Reshaping a minibinder against an McjB C-terminal domain

An arginine on one strand of the target stands out at this site: in the starting model it pairs with glutamates of the binder while an arginine of the binder sits close by. The target is the Microcin J25-processing protein McjB C-terminal domain-containing protein from Sandaracinus amylolyticus, and the binder is an 87-residue minibinder. Every structure and binding outcome described here is a computer prediction, not a measurement.

Target sequence: MRYVALRIELAHRYRSDPLDALLTSLDGSSRRVPATREDVAEAIRLGERVARHWPVGSDTCLFRALARYALLHEAGHAPRFVMGIDEDDVAKGHAWVELAGVPFLEPRSPRFRRTLEHPPRA

Starting binder sequence: MSREERRRAHNLRIIKKLMEAAAERLGEILAEELDLSDDELDRYAERFFDRLMPGYRDQFPGLIDEEVYEQAREAFKRAFREHYRRR

Co-folded model of the target and the binder:
């Protein structure tokens, strides 16, 4: 399953690479597996269910966002990786992915104050 | 610079932005509700930082070592004072 293999790879690379270098390397990946947004979403939902029961690194919003970013990019979409803080609970940060400015697979869209975006806005 | 130093500098940049955003928002909330003396302001900034940071360390594993933690503390305190005083 591509999702699981990807999470293993990301866990290894995250230990040594700065986050911006990791994201840039995902942009340059030669792996391409064209798929619709809906097909990618289903693959991610399945992979995230497996990951909750498989002890492969941390299961945090950061690694979920990185895996979502990578799969959407491989499928031919133009994802954006975003980090920020929750304006209604400043003790919470978050990492997520957007397609065309819309959060992808986020159950709610709380008010976030953005602090990092990749790629940077033009 | 070594690879580890480059990674730490980047991690620091990420966490500084998160802490500055959190401090700005908290300063906005508190400026509407409290009048704090300069002594109280510094004490509250320290308490707030200590309450915030554990969640950020859990959410972003490996981002914050001890050197990054201390620099993030100073960034938070500076931003909190600046935004409280703007009210």
């Amino acid at each position: 399953m591509r999702y699981v293999a990807l999470r293993i790879e990301l866990a290894h690379r995250y230990r040594s690479d700065p986050l911006d270098a990791l994201l840039t390397s995902l942009d340059g990946s030669s792996r391409r597996v064209p798929a619709t947004r809906e097909d990618v979403a289903e693959a991610i939902r399945l992979g995230e269910r497996v990951a909750r029961h498989w002890p492969v690194g941390s299961d945090t919003c950061l690694f979920r966002a990185l895996a979502r970013y990578a799969l959407l990019h491989e499928a031919g979409h133009a994802p954006r990786f975003v980090m920020g803080i929750d304006e209604d609970d400043v003790a919470k940060g978050h990492a997520w992915v957007e397609l065309a400015g819309v959060p992808f697979l986020e159950p709610r869209s709380p008010r976030f104050r953005r602090t990092l975006e990749h790629p940077p806005r033009a | 610079m070594s690879r580890e130093e480059r990674r730490r500098a980047h991690n620091l940049r990420i966490i500084k932005k998160l802490m500055e955003a959190a401090a700005e928002r908290l300063g906005e909330i508190l400026a509407e509700e409290l009048d704090l003396s300069d002594d109280e302001l510094d004490r509250y900034a320290e308490r707030f930082f200590d309450r915030l940071m554990p969640g950020y360390r859990d959410q972003f594993p490996g981002l914050i070592d001890e050197e990054v933690y201390e620099q993030a503390r100073e960034a938070f305190k500076r931003a909190f004072r600046e935004h409280y005083r703007r009210r």

That arginine is the target's R113, and its partners are E24 and E28 on the binder's first helix. This helix runs from the target's Y14 to D20 stretch, past M83, I85 and T115, to the loop holding V90. The binder's second helix and the loop after it cover the target's V90 to H94 segment and reach back to Y14.

Each variant is compared with the reference, meaning the best design so far, which is initially the starting binder. Changes are always made in the binder.

The first variant changes P to L at position 61, in the loop after the second helix, and scores below the reference. The proline rests against the target's T60 and makes a backbone hydrogen bond to its Y14. Leucine keeps that bond but trades T60 for the target's S58 and F63, while the binder's L63 settles onto Y14. Proline restricts the backbone, so the loss may come from a looser loop.

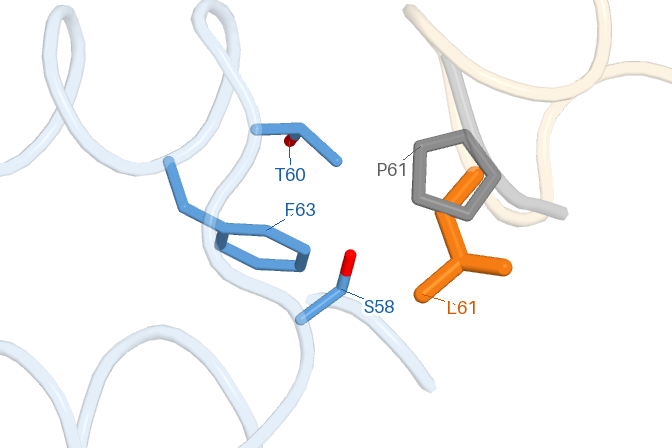
P to L at position 61 beside the target's S58, T60 and F63, with the old side chain in gray, the new one in orange and target residues in blue. Each close-up shows one of several predicted models, with close polar atoms joined by dashes; the text goes by what most predictions agree on, which may be fewer bonds.

The next variant combines L to I at position 18, A to L at 21, E to P at 28 and Q to L at 59. It is predicted to be very harmful, and the model can no longer place the binder reliably. In the reference, L18 and A21 lie against the target's I85, E28 pairs with its R113, and Q59 hydrogen-bonds to the backbone of its G93. Proline removes a charge and tends to disrupt helices, and leucine cannot make glutamine's side-chain bond, but no single change can be blamed.

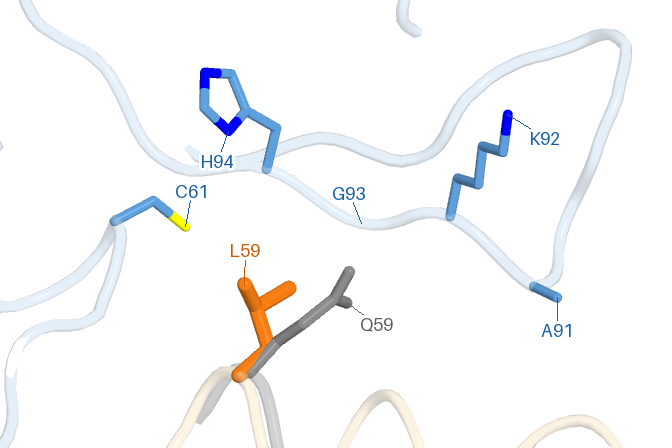
Q to L at position 59, with the target's C61 and A91 to H94.

Changing only L to Y at position 18 scores far below the reference, with no dependable bound structure. The leucine, midway along the first helix, fits against the target's G84, I85 and T115. A rigid aromatic ring with a polar tip is probably too bulky for the space between this helix and the target's strands.

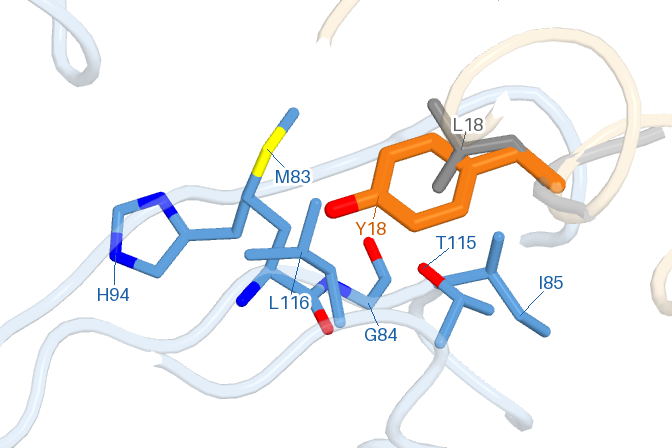
L to Y at position 18, overlaid on the reference pose, among the target's M83, G84, I85, H94, T115 and L116.

A change of L to M at position 63, in the binder's loop, is predicted to be helpful. Leucine only grazes the target's Y14, whereas methionine lies against it. Methionine is unbranched and flexible, and its sulfur interacts well with aromatic rings, which may let it fit the tyrosine more closely. This variant becomes the reference.

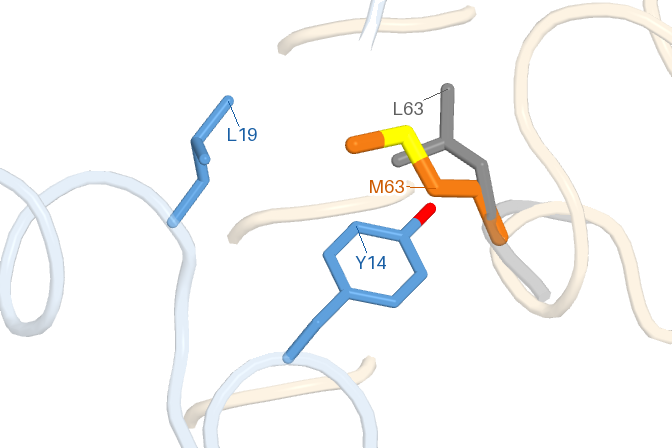
L to M at position 63, with the target's Y14 and L19.

Near the start of the first helix, R to L at position 3 is predicted to be harmless, scoring about level with the reference. A salt bridge to the target's D17 gives way to a nonpolar contact with its P18. The two may be worth about the same at this edge of the interface. The reference keeps R3.

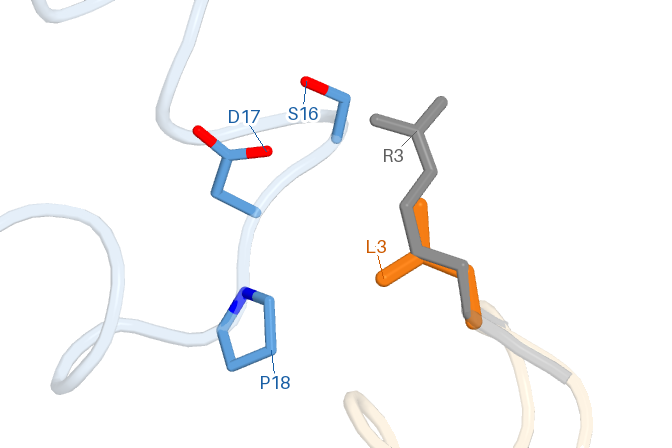
R to L at position 3, with the target's S16, D17 and P18.

Back in the loop, M to F at position 63 scores below the reference. Phenylalanine still contacts the target's Y14, but the binder's R7 loses its hydrogen bond to the backbone of the target's R15 and its contact with R15 and S16. The stiffer ring may reach Y14 only by shifting the neighboring part of the interface. M63 stays.

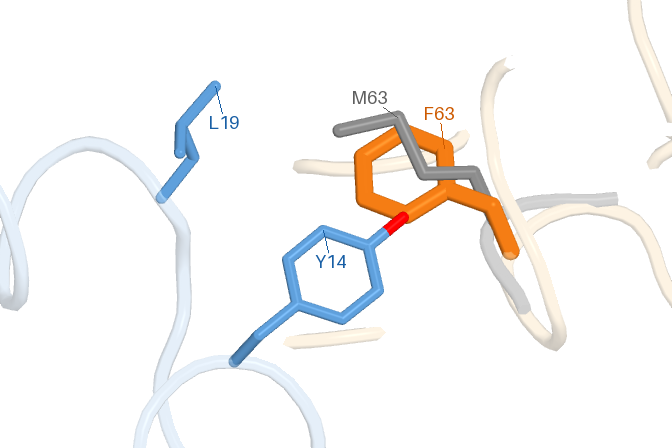
M to F at position 63, with the target's Y14 and L19.

Another variant makes R to G at position 13, R to S at 25, L to I at 52 and F to W at 60, and the set is predicted to be harmful. Tryptophan keeps the phenylalanine's contacts with the target's L62, M83, G93 and H94, adding A95 and a hydrogen bond to the backbone of K92. Serine removes a positive charge near the target's R111 and R113, but also gives up a hydrogen bond to the backbone of E87 and most of the contact with V90. Isoleucine loses V90 too, and the binder's R7 slips off the target's S16 and D17. Position 13 has no steady contact either way, though glycine can weaken a helix. The losses apparently outweigh the gains, and none of these changes is kept.

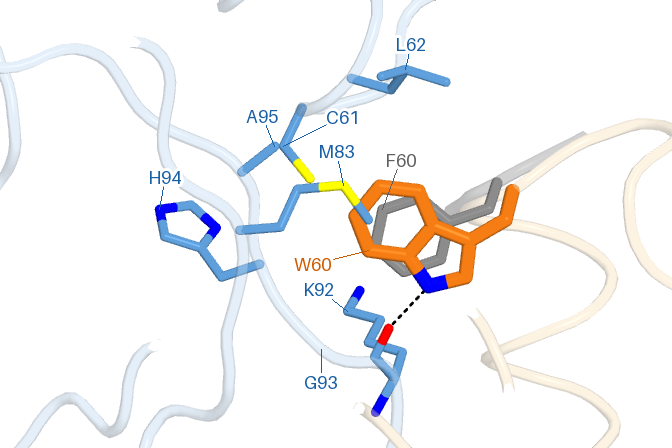
F to W at position 60, with the target's C61, L62, M83 and K92 to A95.

On the first helix, R to F at position 6 scores below the reference. The arginine hardly reaches the target's P18, while the phenylalanine sits against it, a usually favorable pairing of rings. However, the binder's H10 loses contact with the target's L19, so the new contact may come at the expense of a more useful one.

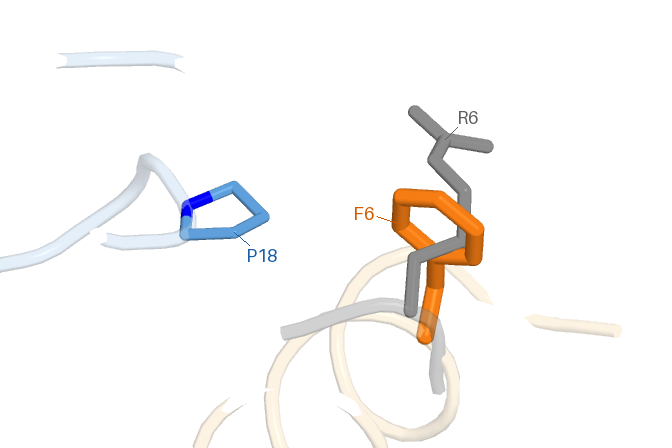
R to F at position 6, with the target's P18.

The change of A to E at position 21 is predicted to be harmful. Alanine touches the target's I85, and glutamate keeps that contact while adding T115 and a salt bridge to R113. The contacts alone do not explain the result. Possibly a charge is costly beside nonpolar I85, and R113, already served by the binder's E24 and E28, has little more to offer.

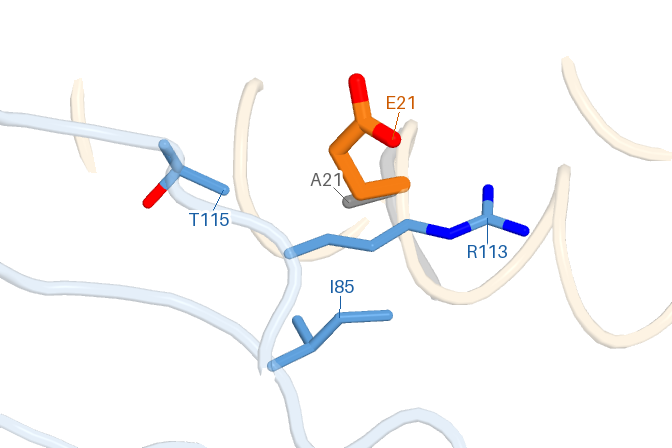
A to E at position 21, with the target's I85, R113 and T115.

With H to N at position 10, the design scores above the reference. Histidine lies against the target's P18, L19 and D20 and hydrogen-bonds to the backbone of D20. Asparagine gives up the packing with L19, but bonds to the backbones of both L19 and D20 and to the D20 side chain. The binder's R13 also gains a salt bridge to D20. A small amide that can both donate and accept hydrogen bonds seems well matched to this exposed backbone. This variant is the new reference.

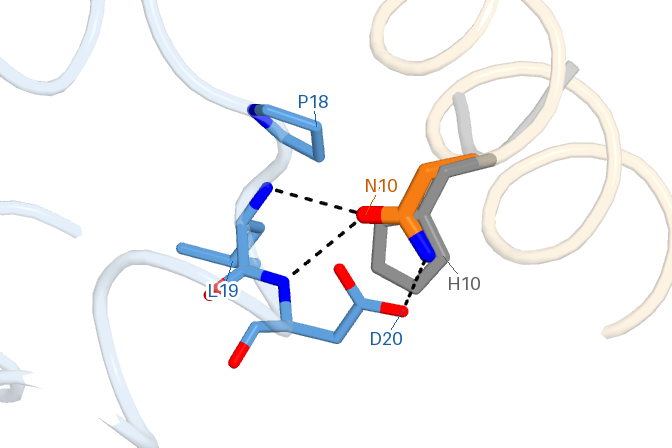
H to N at position 10, with the target's P18, L19 and D20.

The following variant joins K to R at position 17, L to M at 18, L to V at 52 and Q to E at 59. Together they are predicted to be helpful. Arginine rests on the target's T115, which lysine only brushes in the reference. Methionine keeps the contacts with the target's G84, I85 and T115, and valine keeps those with V90 and A91. Glutamate loses the hydrogen bond to the target's G93, while the binder's Y56 gains one to the backbone of K92. The credit cannot be divided, but position 18 evidently accepts a flexible chain where it rejected tyrosine. All four changes enter the reference.

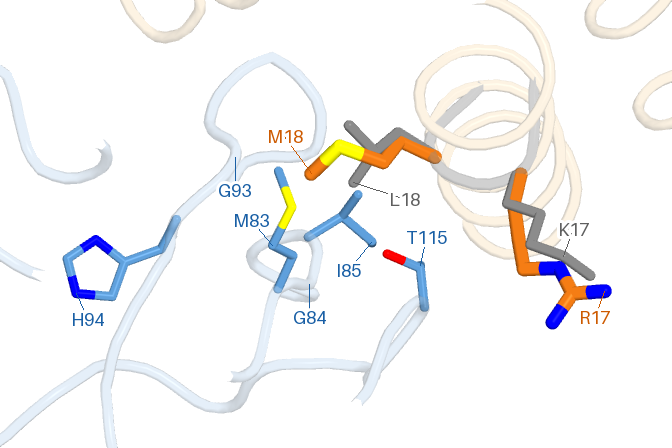
L to M at position 18 and K to R at position 17, with the target's M83, G84, I85, G93, H94 and T115.

A variant with I to L at position 14, E to Y at 24, Y to D at 56 and E to Q at 59 scores far below the reference, and its placement on the target is uncertain. In the reference, I14 nestles among the target's L19, M83 and L116, E24 pairs with R113, and Y56 spans I85 and V90 to G93. Losing the salt bridge and putting a short acid in place of that broad ring are both plausible causes, though neither is isolated.

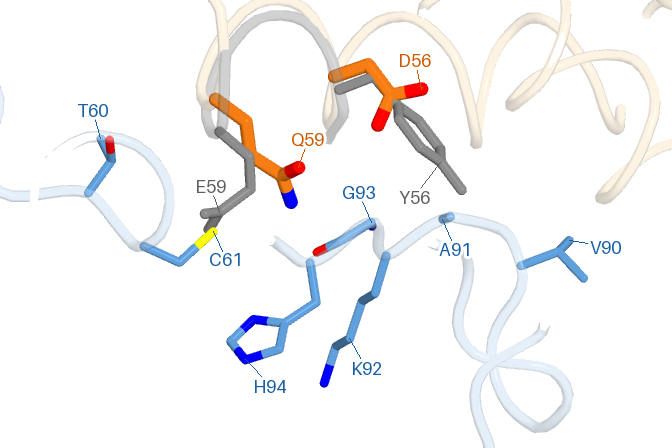
Y to D at position 56 and E to Q at position 59, overlaid on the reference pose, with the target's T60, C61 and V90 to H94.

By itself, Y to M at position 56 is predicted to be harmful. Tyrosine, on the second helix, covers the target's I85 and V90 to G93 and hydrogen-bonds to the backbones of V90 and K92. Methionine retains only G93, which the binder's M18 now touches as well. This loop of the target appears to need both the flat ring and the polar tip of tyrosine.

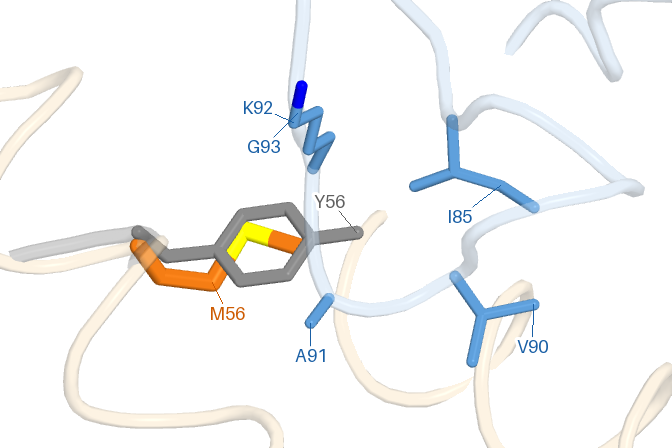
Y to M at position 56, with the target's I85 and V90 to G93.

Changing G to A at position 27 is predicted to be harmless. Neither residue makes steady contact with the target. Alanine generally suits a helix better than glycine, but no benefit shows here, and G27 remains.

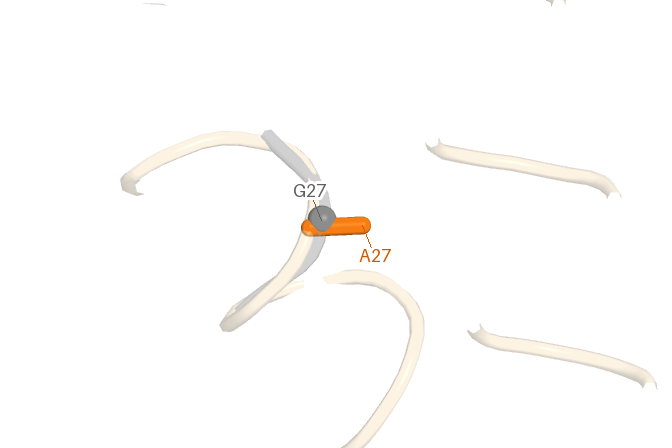
G to A at position 27, with no target residue close enough to draw.

Combining I to Y at position 14, M to L at 18, V to F at 52 and Y to N at 56 is predicted to be very harmful, leaving no trustworthy model of the complex. Leucine at 18 was accommodated earlier, so it is the least likely cause. Rings at 14 and 52 may crowd the target's M83 and V90 patches, and asparagine at 56 is probably too short to replace tyrosine.

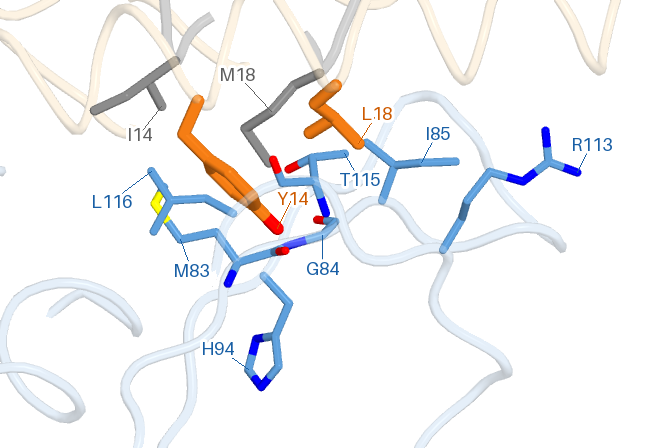
M to L at position 18 and I to Y at position 14, overlaid on the reference pose, with the target's M83 to I85, H94, R113, T115 and L116.

On the second helix, D to E at position 58 scores about the same as the reference. Both acids only skim the target's T60, so the extra length seems to find nothing useful. D58 is retained.

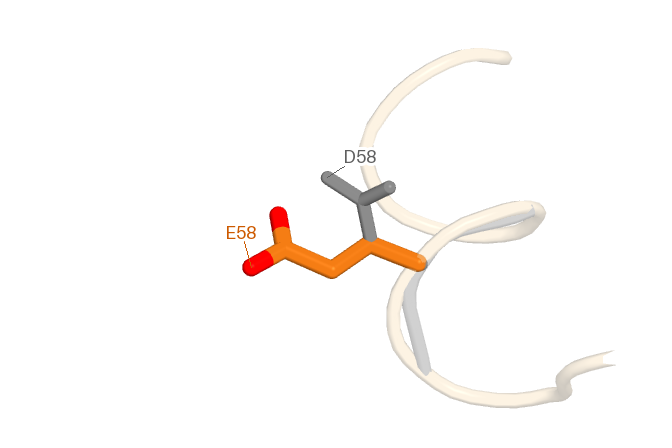
D to E at position 58, with no target residue close enough to draw.

A variant carrying R to K at position 7, E to K at 28, G to A at 55 and F to Y at 60 scores far below the reference and yields no reliable docking. Lysine may be unable to reproduce the bonds from R7 to the backbone of the target's Y14 and R15, and at 28 it puts a positive charge where an acid paired with R113. Alanine adds bulk near the target's A91, and tyrosine brings a hydroxyl toward its nonpolar L62 and M83. Any of these could contribute.

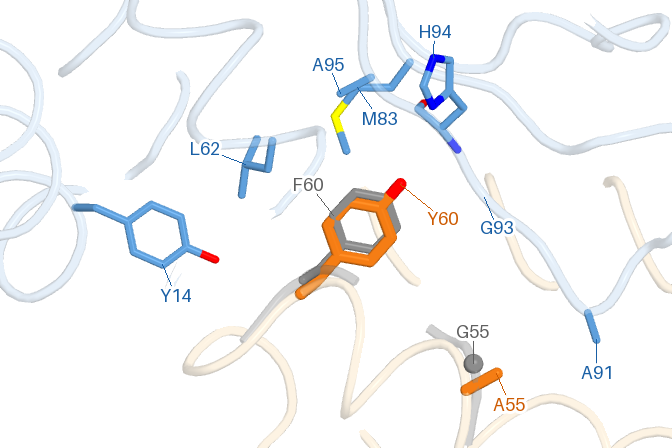
F to Y at position 60 and G to A at position 55, overlaid on the reference pose, with the target's Y14, L62, M83, A91 and G93 to A95.

The best design overall is the standing reference, with N10, R17, M18, V52, E59 and M63. It scores far above the starting binder, and its interface is predicted with confidence.

Final binder sequence: MSREERRRANNLRIIKRMMEAAAERLGEILAEELDLSDDELDRYAERFFDRVMPGYRDEFPGMIDEEVYEQAREAFKRAFREHYRRR

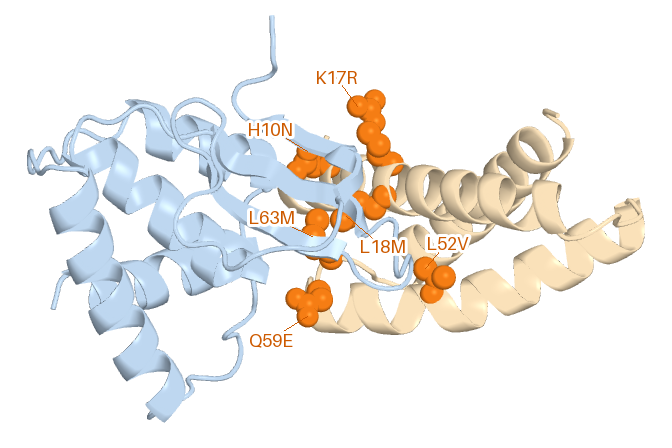
The final complex, with the target in pale blue, the binder in pale orange and side chains that differ from the start as orange spheres.

Against this target, the predictions favor a nonpolar center bordered by hydrogen bonds to exposed backbone. In the center, the best design uses aliphatic binder residues at 14, 18 and 52 and alanine at 21 against the target's M83 to I85, T115, L116 and V90, with F60 over L62 and H94. The clearest preferences, each from a single change, are asparagine at 10 for the target's L19 and D20, tyrosine at 56 for its V90 to G93 segment, proline at 61, and flexible methionine at 63 for its Y14. The binder's R7, and E24 and E28 facing the target's R113, look worth keeping, although they were changed only in combinations. Positions 3, 27 and 58 tolerate the changes tried.

The predictions disfavor aromatic rings at binder positions 6, 18 and 63, an acid at 21, and loss of the tyrosine at 56. Added contacts often accompany a worse outcome here, so each new one should be weighed against what its neighbors lose.